# Refining a minibinder against an Alteromonas outer membrane protein

The target is a beta-barrel protein from the outer membrane of Alteromonas.

Target sequence: MMIKTFAIGAFCASLTFTAQATEKMYGVVTSGYSDVTFLEQGLELDNVNYSLALGHQFKRQWYAEAGVREIIDGEGEMYSMQASSLYLAVLGKAGHQVGELFYKLGVMNIDVQGYQPANGEECPIGNVSLITKRCEFDEGLFGGMVALGFDYHLSLRTMVRFEIEHIRGENDFKANLVNLGIRYNFN

The site lies mainly on the barrel's strands, where greasy side chains such as Leu101, Tyr103, Val146 and Leu148 are bordered by polar Arg60, Gln61, His166 and Arg168. A 94-residue minibinder meets it chiefly through helices 2 and 4.

Starting binder: LEALLDFVDQFADTDDLDIQLFVYLVRFFIRFVDADDDKEEARELLEEAREYLEEYIERAEQEGSGFDLDEFEEFVEGMIEAFLAYVDEFSDNN

Backbone model:
Amino acid sequence: MMIKTFAIGAFCASLTFTAQATEKMYGVVTSGYSDVTFLEQGLELDNVNYSLALGHQFKRQWYAEAGVREIIDGEGEMYSMQASSLYLAVLGKAGHQVGELFYKLGVMNIDVQGYQPANGEECPIGNVSLITKRCEFDEGLFGGMVALGFDYHLSLRTMVRFEIEHIRGENDFKANLVNLGIRYNFN
Amino acid sequence: LEALLDFVDQFADTDDLDIQLFVYLVRFFIRFVDADDDKEEARELLEEAREYLEEYIERAEQEGSGFDLDEFEEFVEGMIEAFLAYVDEFSDNN
Repeated sequence: MMIKTFAIGAFCASLTFTAQATEKMYGVVTSGYSDVTFLEQGLELDNVNYSLALGHQFKRQWYAEAGVREIIDGEGEMYSMQASSLYLAVLGKAGHQVGELFYKLGVMNIDVQGYQPANGEECPIGNVSLITKRCEFDEGLFGGMVALGFDYHLSLRTMVRFEIEHIRGENDFKANLVNLGIRYNFN
Repeated sequence: LEALLDFVDQFADTDDLDIQLFVYLVRFFIRFVDADDDKEEARELLEEAREYLEEYIERAEQEGSGFDLDEFEEFVEGMIEAFLAYVDEFSDNN
């Protein structure tokens, strides 16, 4: 109950801080599709992803972004995987008449959790002693990402973002994303 | 990524120089992703991309483009360096 109030308060405080320093700042919301491979657990899933981020232009052709991304939250027939991340990235851009072309290089902290059947074999992290005979996992991973994309000017402050992204994390975590979203320039 | 390739293939016959660049960049990125566990292949792809993008700049100077070409030149150098850094830091092989 109070946790949601705390999260909203922290989010509002963060917005207040960015509003006070809104020159060359923007927000981004994206949604898209992810193909995730986590070879340590022998899993491959694809499903919807979404992200919320804040960005700041600190030089003419350079931006910094920080955000959260639900890389995947999906279930297969007898397995599931949820991967959430917090990322920081730098973007280089080139201006176009109708928008901006960008590349992105970043780092992220990925929290991966889920389950898979035991298959009559031992679990990668040891024995499962569950009633369901499932191997459960919950791991924190460090990773990196690269992306290419384009922000199209829809209006003075609103842009449409198209983005393709590749993530690679520890323990053979890999993800490929195609994202579409809205960028809103605060100034 | 297969659906994205199918989509961009619809634009492969365009005469628009900027749309040709878009198609190339999507195809390049997919090839780069496919090569990310082989550092030598990824580096070769990045050199191939550098050559194509430098040729694009020459064509854009003659035929015109919506890009600010001075910024685009800086973009090319930055992108190649960033993708090389990614390969060197996060790729598992060679």

All structures and changes in binding here are predicted, not measured. Each round makes replacements in the current lead, the best binder so far.

## Round 1: valine in place of Gly78, leucine in place of Phe83

In helix 4, Gly78 makes a backbone hydrogen bond to target Tyr103, and Phe83 rests on target Val146 and Leu148. Per the model, the pair probably impairs recognition of the target.

Val78 meets target Trp62 instead, Leu83 has no stable partner, and helix 2 loosens from target Leu148. Added bulk at 78 or shorter reach at 83 could be responsible.

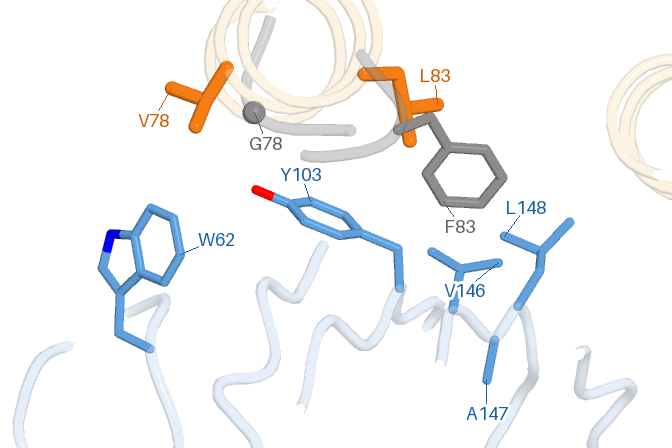
Leucine at 83 and valine at 78 near target Tyr103, Val146 and Leu148, with old side chains gray, new ones orange and target residues blue. Only one of the repeated predictions is pictured each time, with dashes for its possible hydrogen bonds; the text goes by what most predictions agree on, which may be fewer bonds.

## Round 2: glutamine in place of Glu71, phenylalanine in place of Tyr86

Glu71 forms a salt bridge with target Arg60 and touches Gln61, Ala94 and Gly95. Tyr86 covers target Leu105, Gly144 to Val146 and His166, and hydrogen-bonds to Arg168's backbone. The model's output is unaltered binding, so the lead stays.

Gln71 gives up Arg60, while Phe86 keeps most of the packing without the hydrogen bond. Neither the charge nor the hydroxyl appears essential.

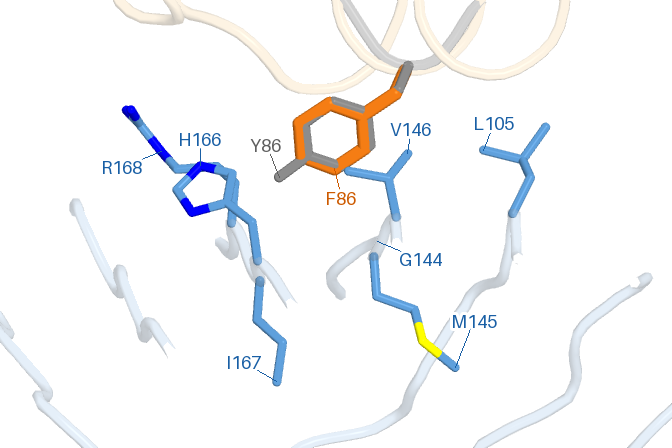
Phenylalanine at 86 beside target Val146, His166 and Arg168.

## Round 3: threonine in place of Val33, tyrosine in place of Asp68, arginine in place of Glu71

Val33 touches target His166. Asp68, like Glu71, pairs with target Arg60, and its backbone bonds to Gly95. The predicted verdict is neutral, and none is kept.

Thr33 adds target Asn176, and Tyr68 lies along target Gly95 to Gln97. That packing may offset the like charge Arg71 brings near Arg60.

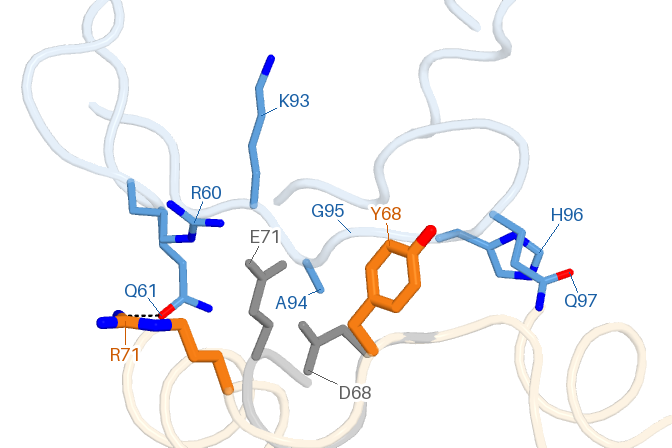
Arginine at 71 and tyrosine at 68 near target Arg60, Gly95 and His96.

## Round 4: methionine in place of Val26, asparagine in place of both Asp36 and Glu71

Val26 grazes target Ile164, Asp36 engages target His166 and Arg168, and Glu71 pairs with Arg60. With these replacements, the binder likely ranks alongside the current lead, which stands.

Both salt bridges disappear, but the longer Met26 reaches target Phe162 and Ile164, perhaps compensating.

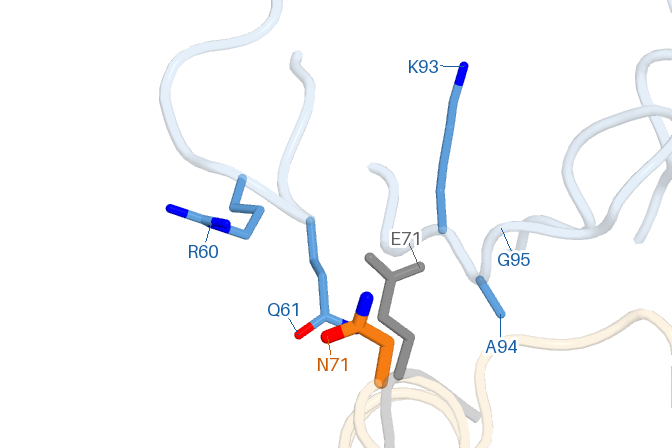
Asparagine at 71 beside target Arg60 and Gln61.

## Round 5: isoleucine in place of Phe75, tyrosine in place of Asp92

Phe75 spans target Gly92 to Ala94 and Leu101 to Tyr103. The binder's Asp92 has no stable partner. According to the model, recognition probably stays intact, and the lead is unchanged.

Ile75 loses Leu101 and Phe102 but holds the rest, while Tyr92 only brushes target Arg168. A sizeable aliphatic group seems adequate at 75 here.

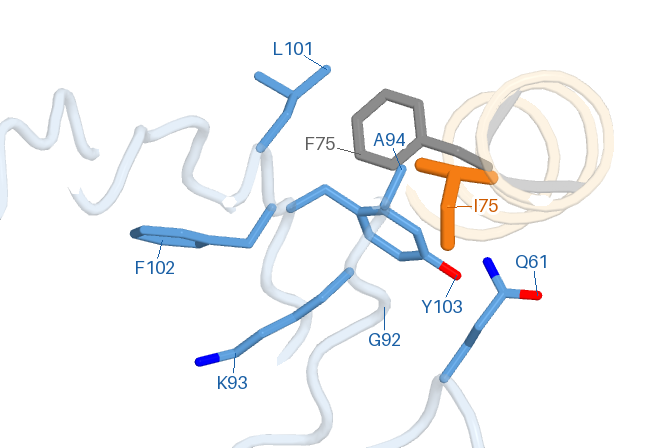
Isoleucine at 75 over target Gly92, Ala94 and Tyr103.

## Round 6: tyrosine in place of Glu71, valine in place of Phe75, asparagine in place of Phe90

Glu71 pairs with target Arg60, Phe75 spans neighboring strands, and Phe90 covers target Phe142, Gly143 and Gly144. Modelled binding is impaired, so the set is dropped.

Tyr71 hydrogen-bonds to Arg60, Val75 falls short of target Leu101, and Asn90 moves to target Arg168. Glycines leave flat surfaces that rings cover well, so removing both phenylalanines plausibly hurts.

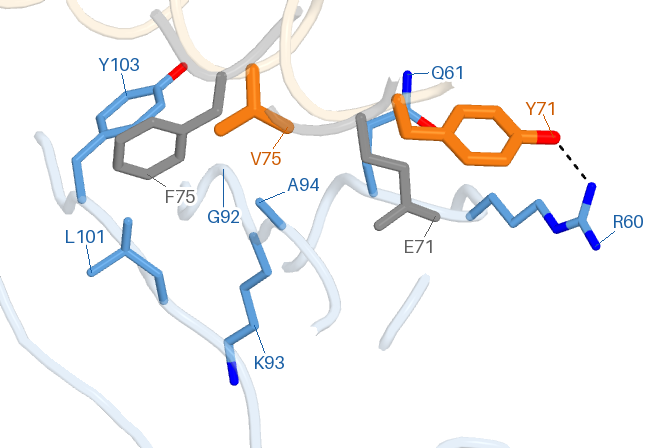
Valine at 75 and tyrosine at 71 near target Arg60, Ala94 and Tyr103.

## Round 7: serine in place of Asp18, glutamate in place of Asp68, histidine in place of Glu71

Asp18 hydrogen-bonds to target His96, and the other acids pair with target Arg60. The computed verdict is a loss.

Ser18 keeps its bond, but both salt bridges go, and binder Phe72 leaves target Ala94 and Leu101. Round 3 tolerated losing those bridges, so weaker packing may matter more.

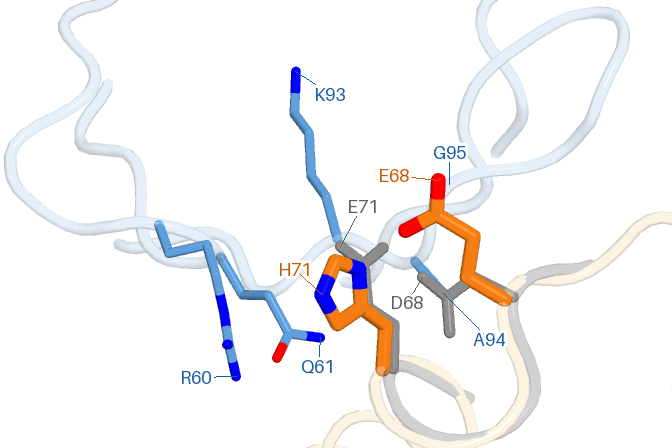
Histidine at 71 and glutamate at 68 near target Arg60, Gln61 and Gly95.

## Round 8: threonine in place of Val26, valine in place of Ser91

Val26 skims target Ile164, and Ser91 has no lasting target contact. With this pair, the binder is predicted to rank above the current lead, and it takes over.

Neither new residue gains a partner. Binder Asp36 adds a backbone hydrogen bond with target Arg168, while Tyr86 loses its own bond there. The contacts do not explain the gain.

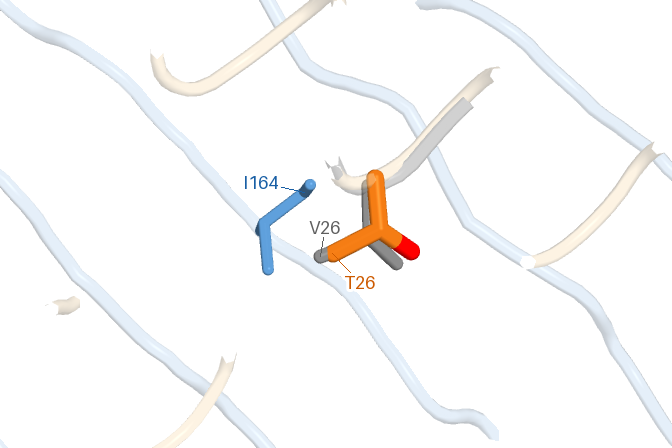
Threonine at 26 near target Ile164.

## Round 9: valine in place of Phe29, aspartate in place of both Glu74 and Phe75

Phe29 covers target Val146 to Leu148 and Ile164 to His166. Glu74 grazes target Gln61, and Phe75 lies across Ala94 and Tyr103. Per the model, the trio probably impairs recognition severely.

No reliable bound arrangement emerges. Shrinking one broad contact while putting charge into another likely undermines both helices' hold.

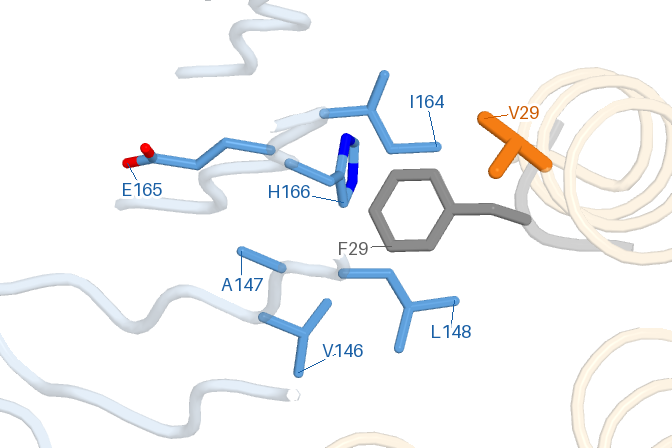
Valine at 29, with the variant laid onto the earlier design's pose, near target Val146, Leu148 and Ile164.

## Round 10: valine in place of Ile30, phenylalanine in place of Tyr56, proline in place of Asp92

Ile30 and Tyr56 make no steady target contact, while Asp92 now forms a salt bridge with target Arg168. The model predicts improved binding, making this the current lead.

Pro92 packs against Arg168, and binder Phe90 gains a backbone hydrogen bond to it. Proline may steady the tail, though Val30 and Phe56, still out of contact, could help indirectly.

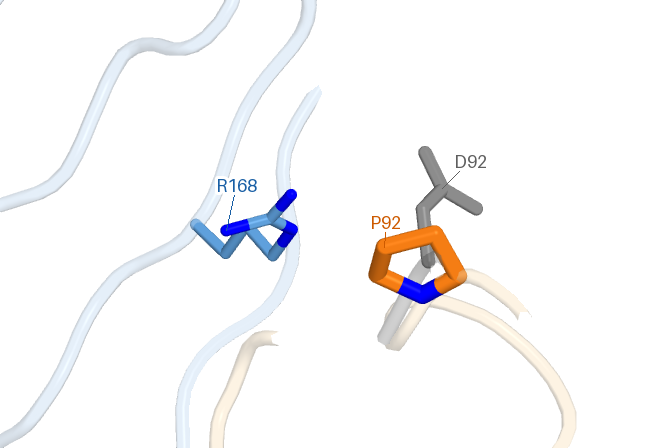
Proline at 92 beside target Arg168.

## Round 11: asparagine in place of Asp68, isoleucine in place of Ala85

Asp68 now holds only its backbone bond to target Gly95, and Ala85 just reaches target Leu105. The predicted verdict is neutral, so neither is adopted.

Asn68 preserves the bond, which needs no particular side chain. Ile85 settles on Leu105 without evident benefit.

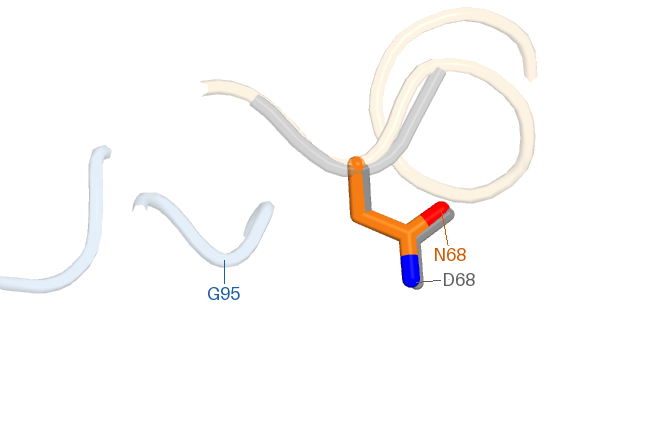
Asparagine at 68 beside target Gly95.

## Round 12: glutamine in place of Glu71, lysine in place of Phe75

Glu71 touches target Gln61, Ala94 and Gly95, next to Phe75's broad patch. With these replacements, the binder likely ranks below the current lead.

Lys75 loses target Leu101 and Phe102 and extends toward Gln61 and Trp62. Since Gln71 was tolerated earlier, charge on this greasy surface is the likelier cause.

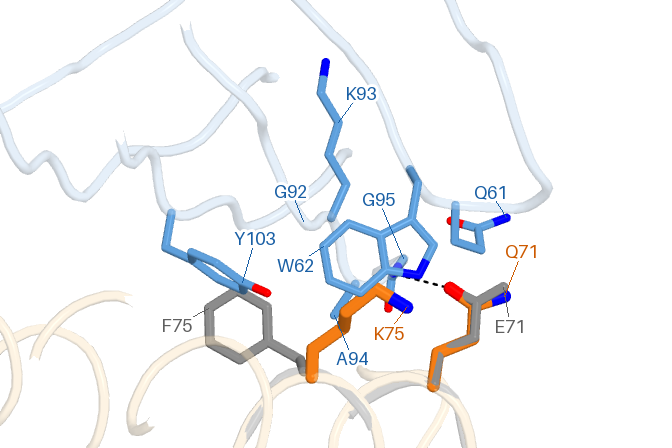
Lysine at 75 and glutamine at 71 near target Gln61, Ala94 and Tyr103.

## Round 13: serine in place of Asp36, leucine in place of Gly66, valine in place of Tyr86

Asp36 engages target His166 and Arg168, Gly66 bonds to target Gln97's backbone, and Tyr86 covers Gly144 to Val146 and His166. By the model's account, recognition probably suffers.

Ser36 hydrogen-bonds to Arg168 and Leu66 keeps the backbone link, but Val86 touches only Val146. As phenylalanine served at 86, the missing ring is a reasonable suspect.

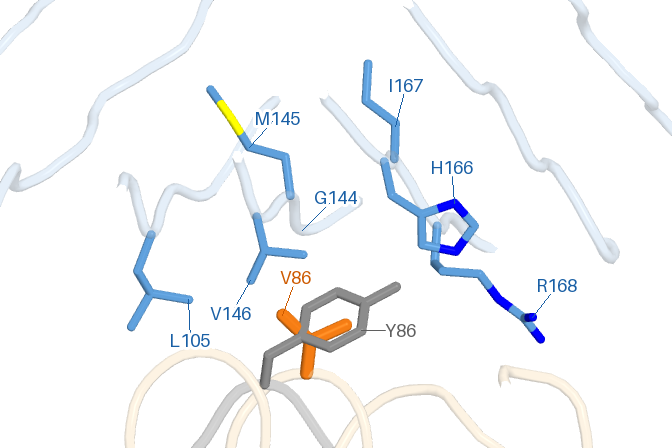
Valine at 86 near target Gly144, Val146 and His166.

## Round 14: glutamate in place of Asp18, tyrosine in place of Phe67

Asp18 hydrogen-bonds to target His96, and Phe67 leans on His96 and Leu101. Modelled binding is unaltered, and the lead stays.

Both keep their partners, and Tyr67 also reaches target Phe150. Conserving the acid and the ring apparently conserves their roles.

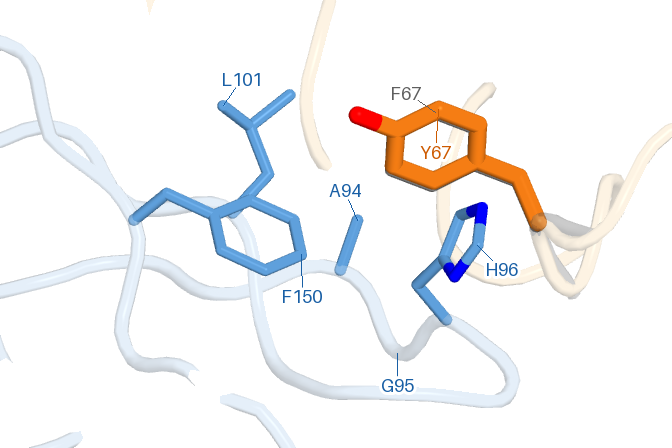
Tyrosine at 67 beside target His96, Leu101 and Phe150.

## Round 15: aspartate in place of Phe67, methionine in place of Phe83

Phe67 sits against target His96 and Leu101, and Phe83 against Val146 and Leu148. The computed verdict is a large loss.

Neither new side chain holds a contact, and the binder loop loses its backbone bonds to target Gly95 and Gln97. The ring at 67 may brace that loop, though Met83 could share the blame.

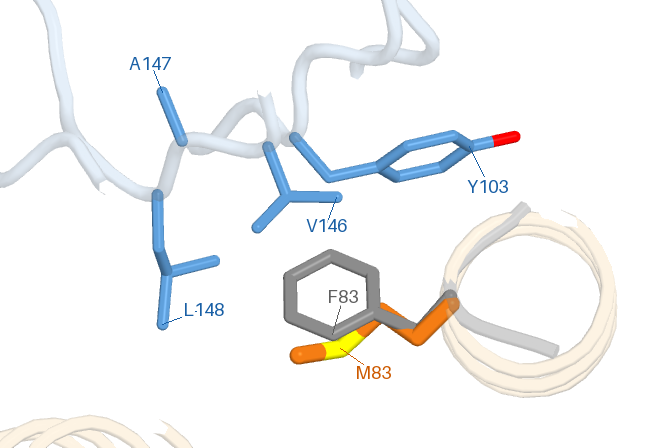
Methionine at 83 near target Val146 and Leu148.

## Round 16: arginine in place of Glu71, aspartate in place of Phe72

Glu71 touches target Gln61, Ala94 and Gly95, while Phe72 rests on Ala94 and Leu101. With this pair, the binder is expected to rank below the current lead.

Arg71 sits near the like-charged target Arg60, and Asp72 hardly reaches Ala94. Round 3 tolerated Arg71, which points toward the exchange of hydrophobic cover for charge at 72.

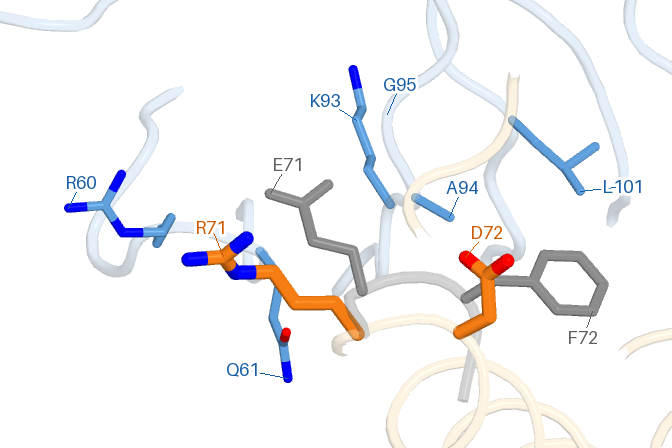
Arginine at 71 and aspartate at 72 near target Arg60, Ala94 and Leu101.

## Round 17: tryptophan in place of Leu25, isoleucine in place of Met79

Leu25 contacts target Leu101 and Leu148, and Met79 contacts Tyr103 and Leu148. Per the model, the pair probably weakens recognition.

Ile79 keeps both partners, but Trp25 loses Leu101. Both remain hydrophobic, so shape is probably the issue.

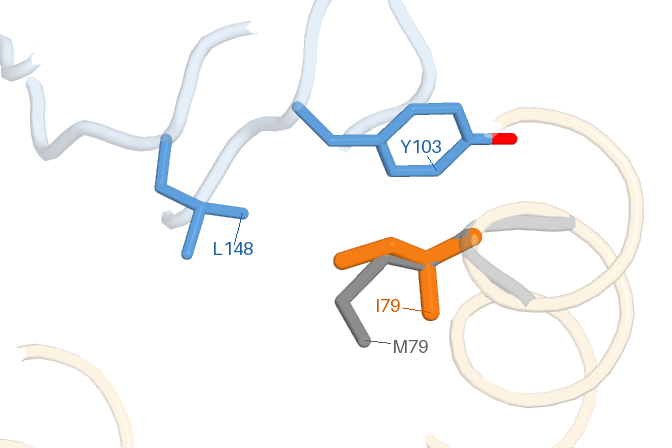
Isoleucine at 79 against target Tyr103 and Leu148.

## Round 18: isoleucine in place of Phe75, tryptophan in place of Phe83, aspartate in place of Pro92

Phe75 spans its broad patch, Phe83 covers target Val146 and Leu148, and Pro92 meets target Arg168. The model predicts sharply impaired binding.

Ile75 loses target Ala94, Leu101 and Phe102, Trp83 loses Leu148, and Asp92 has no partner. Ile75 was tolerated before, so a poor fit at 83, compounded by losing proline, seems plausible.

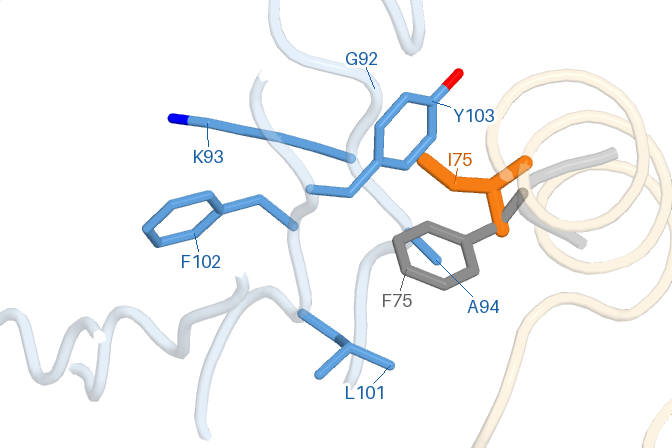
Isoleucine at 75 over target Gly92, Lys93 and Tyr103.

## The final design

The best design is the lead from round 10, carrying Thr26, Val30, Phe56, Val91 and Pro92. It is predicted to bind better than the start, with a confidently modelled interface.

Final binder: LEALLDFVDQFADTDDLDIQLFVYLTRFFVRFVDADDDKEEARELLEEAREYLEEFIERAEQEGSGFDLDEFEEFVEGMIEAFLAYVDEFVPNN

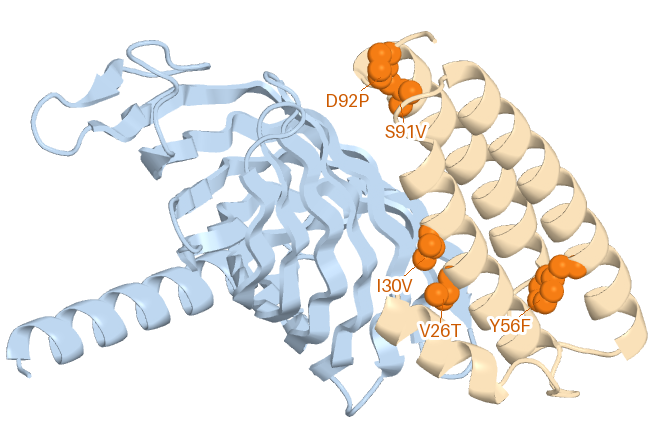
The final complex, with the target pale blue, the binder pale orange and side chains that differ from the start as orange spheres.

## What this target wants

The predictions favor broad hydrophobic coverage of the strands. On the binder, that means phenylalanine at 29, 72, 75, 83 and 90, an aromatic ring at 67 and 86, and the well-fitted Leu25 and Met79. Every variant replacing Phe83 fares worse, though always alongside other changes.

They also favor keeping the backbone bonds from binder positions 66 and 68 to target Gln97 and Gly95. Salt bridges to target Arg60 look dispensable, and the predicted gains come from grouped replacements at the margins or outside the interface, including Pro92 beside target Arg168.

The predictions argue against charge at binder positions 67, 72 and 75, small side chains where rings cover the barrel, and tryptophan where a smaller residue already fits.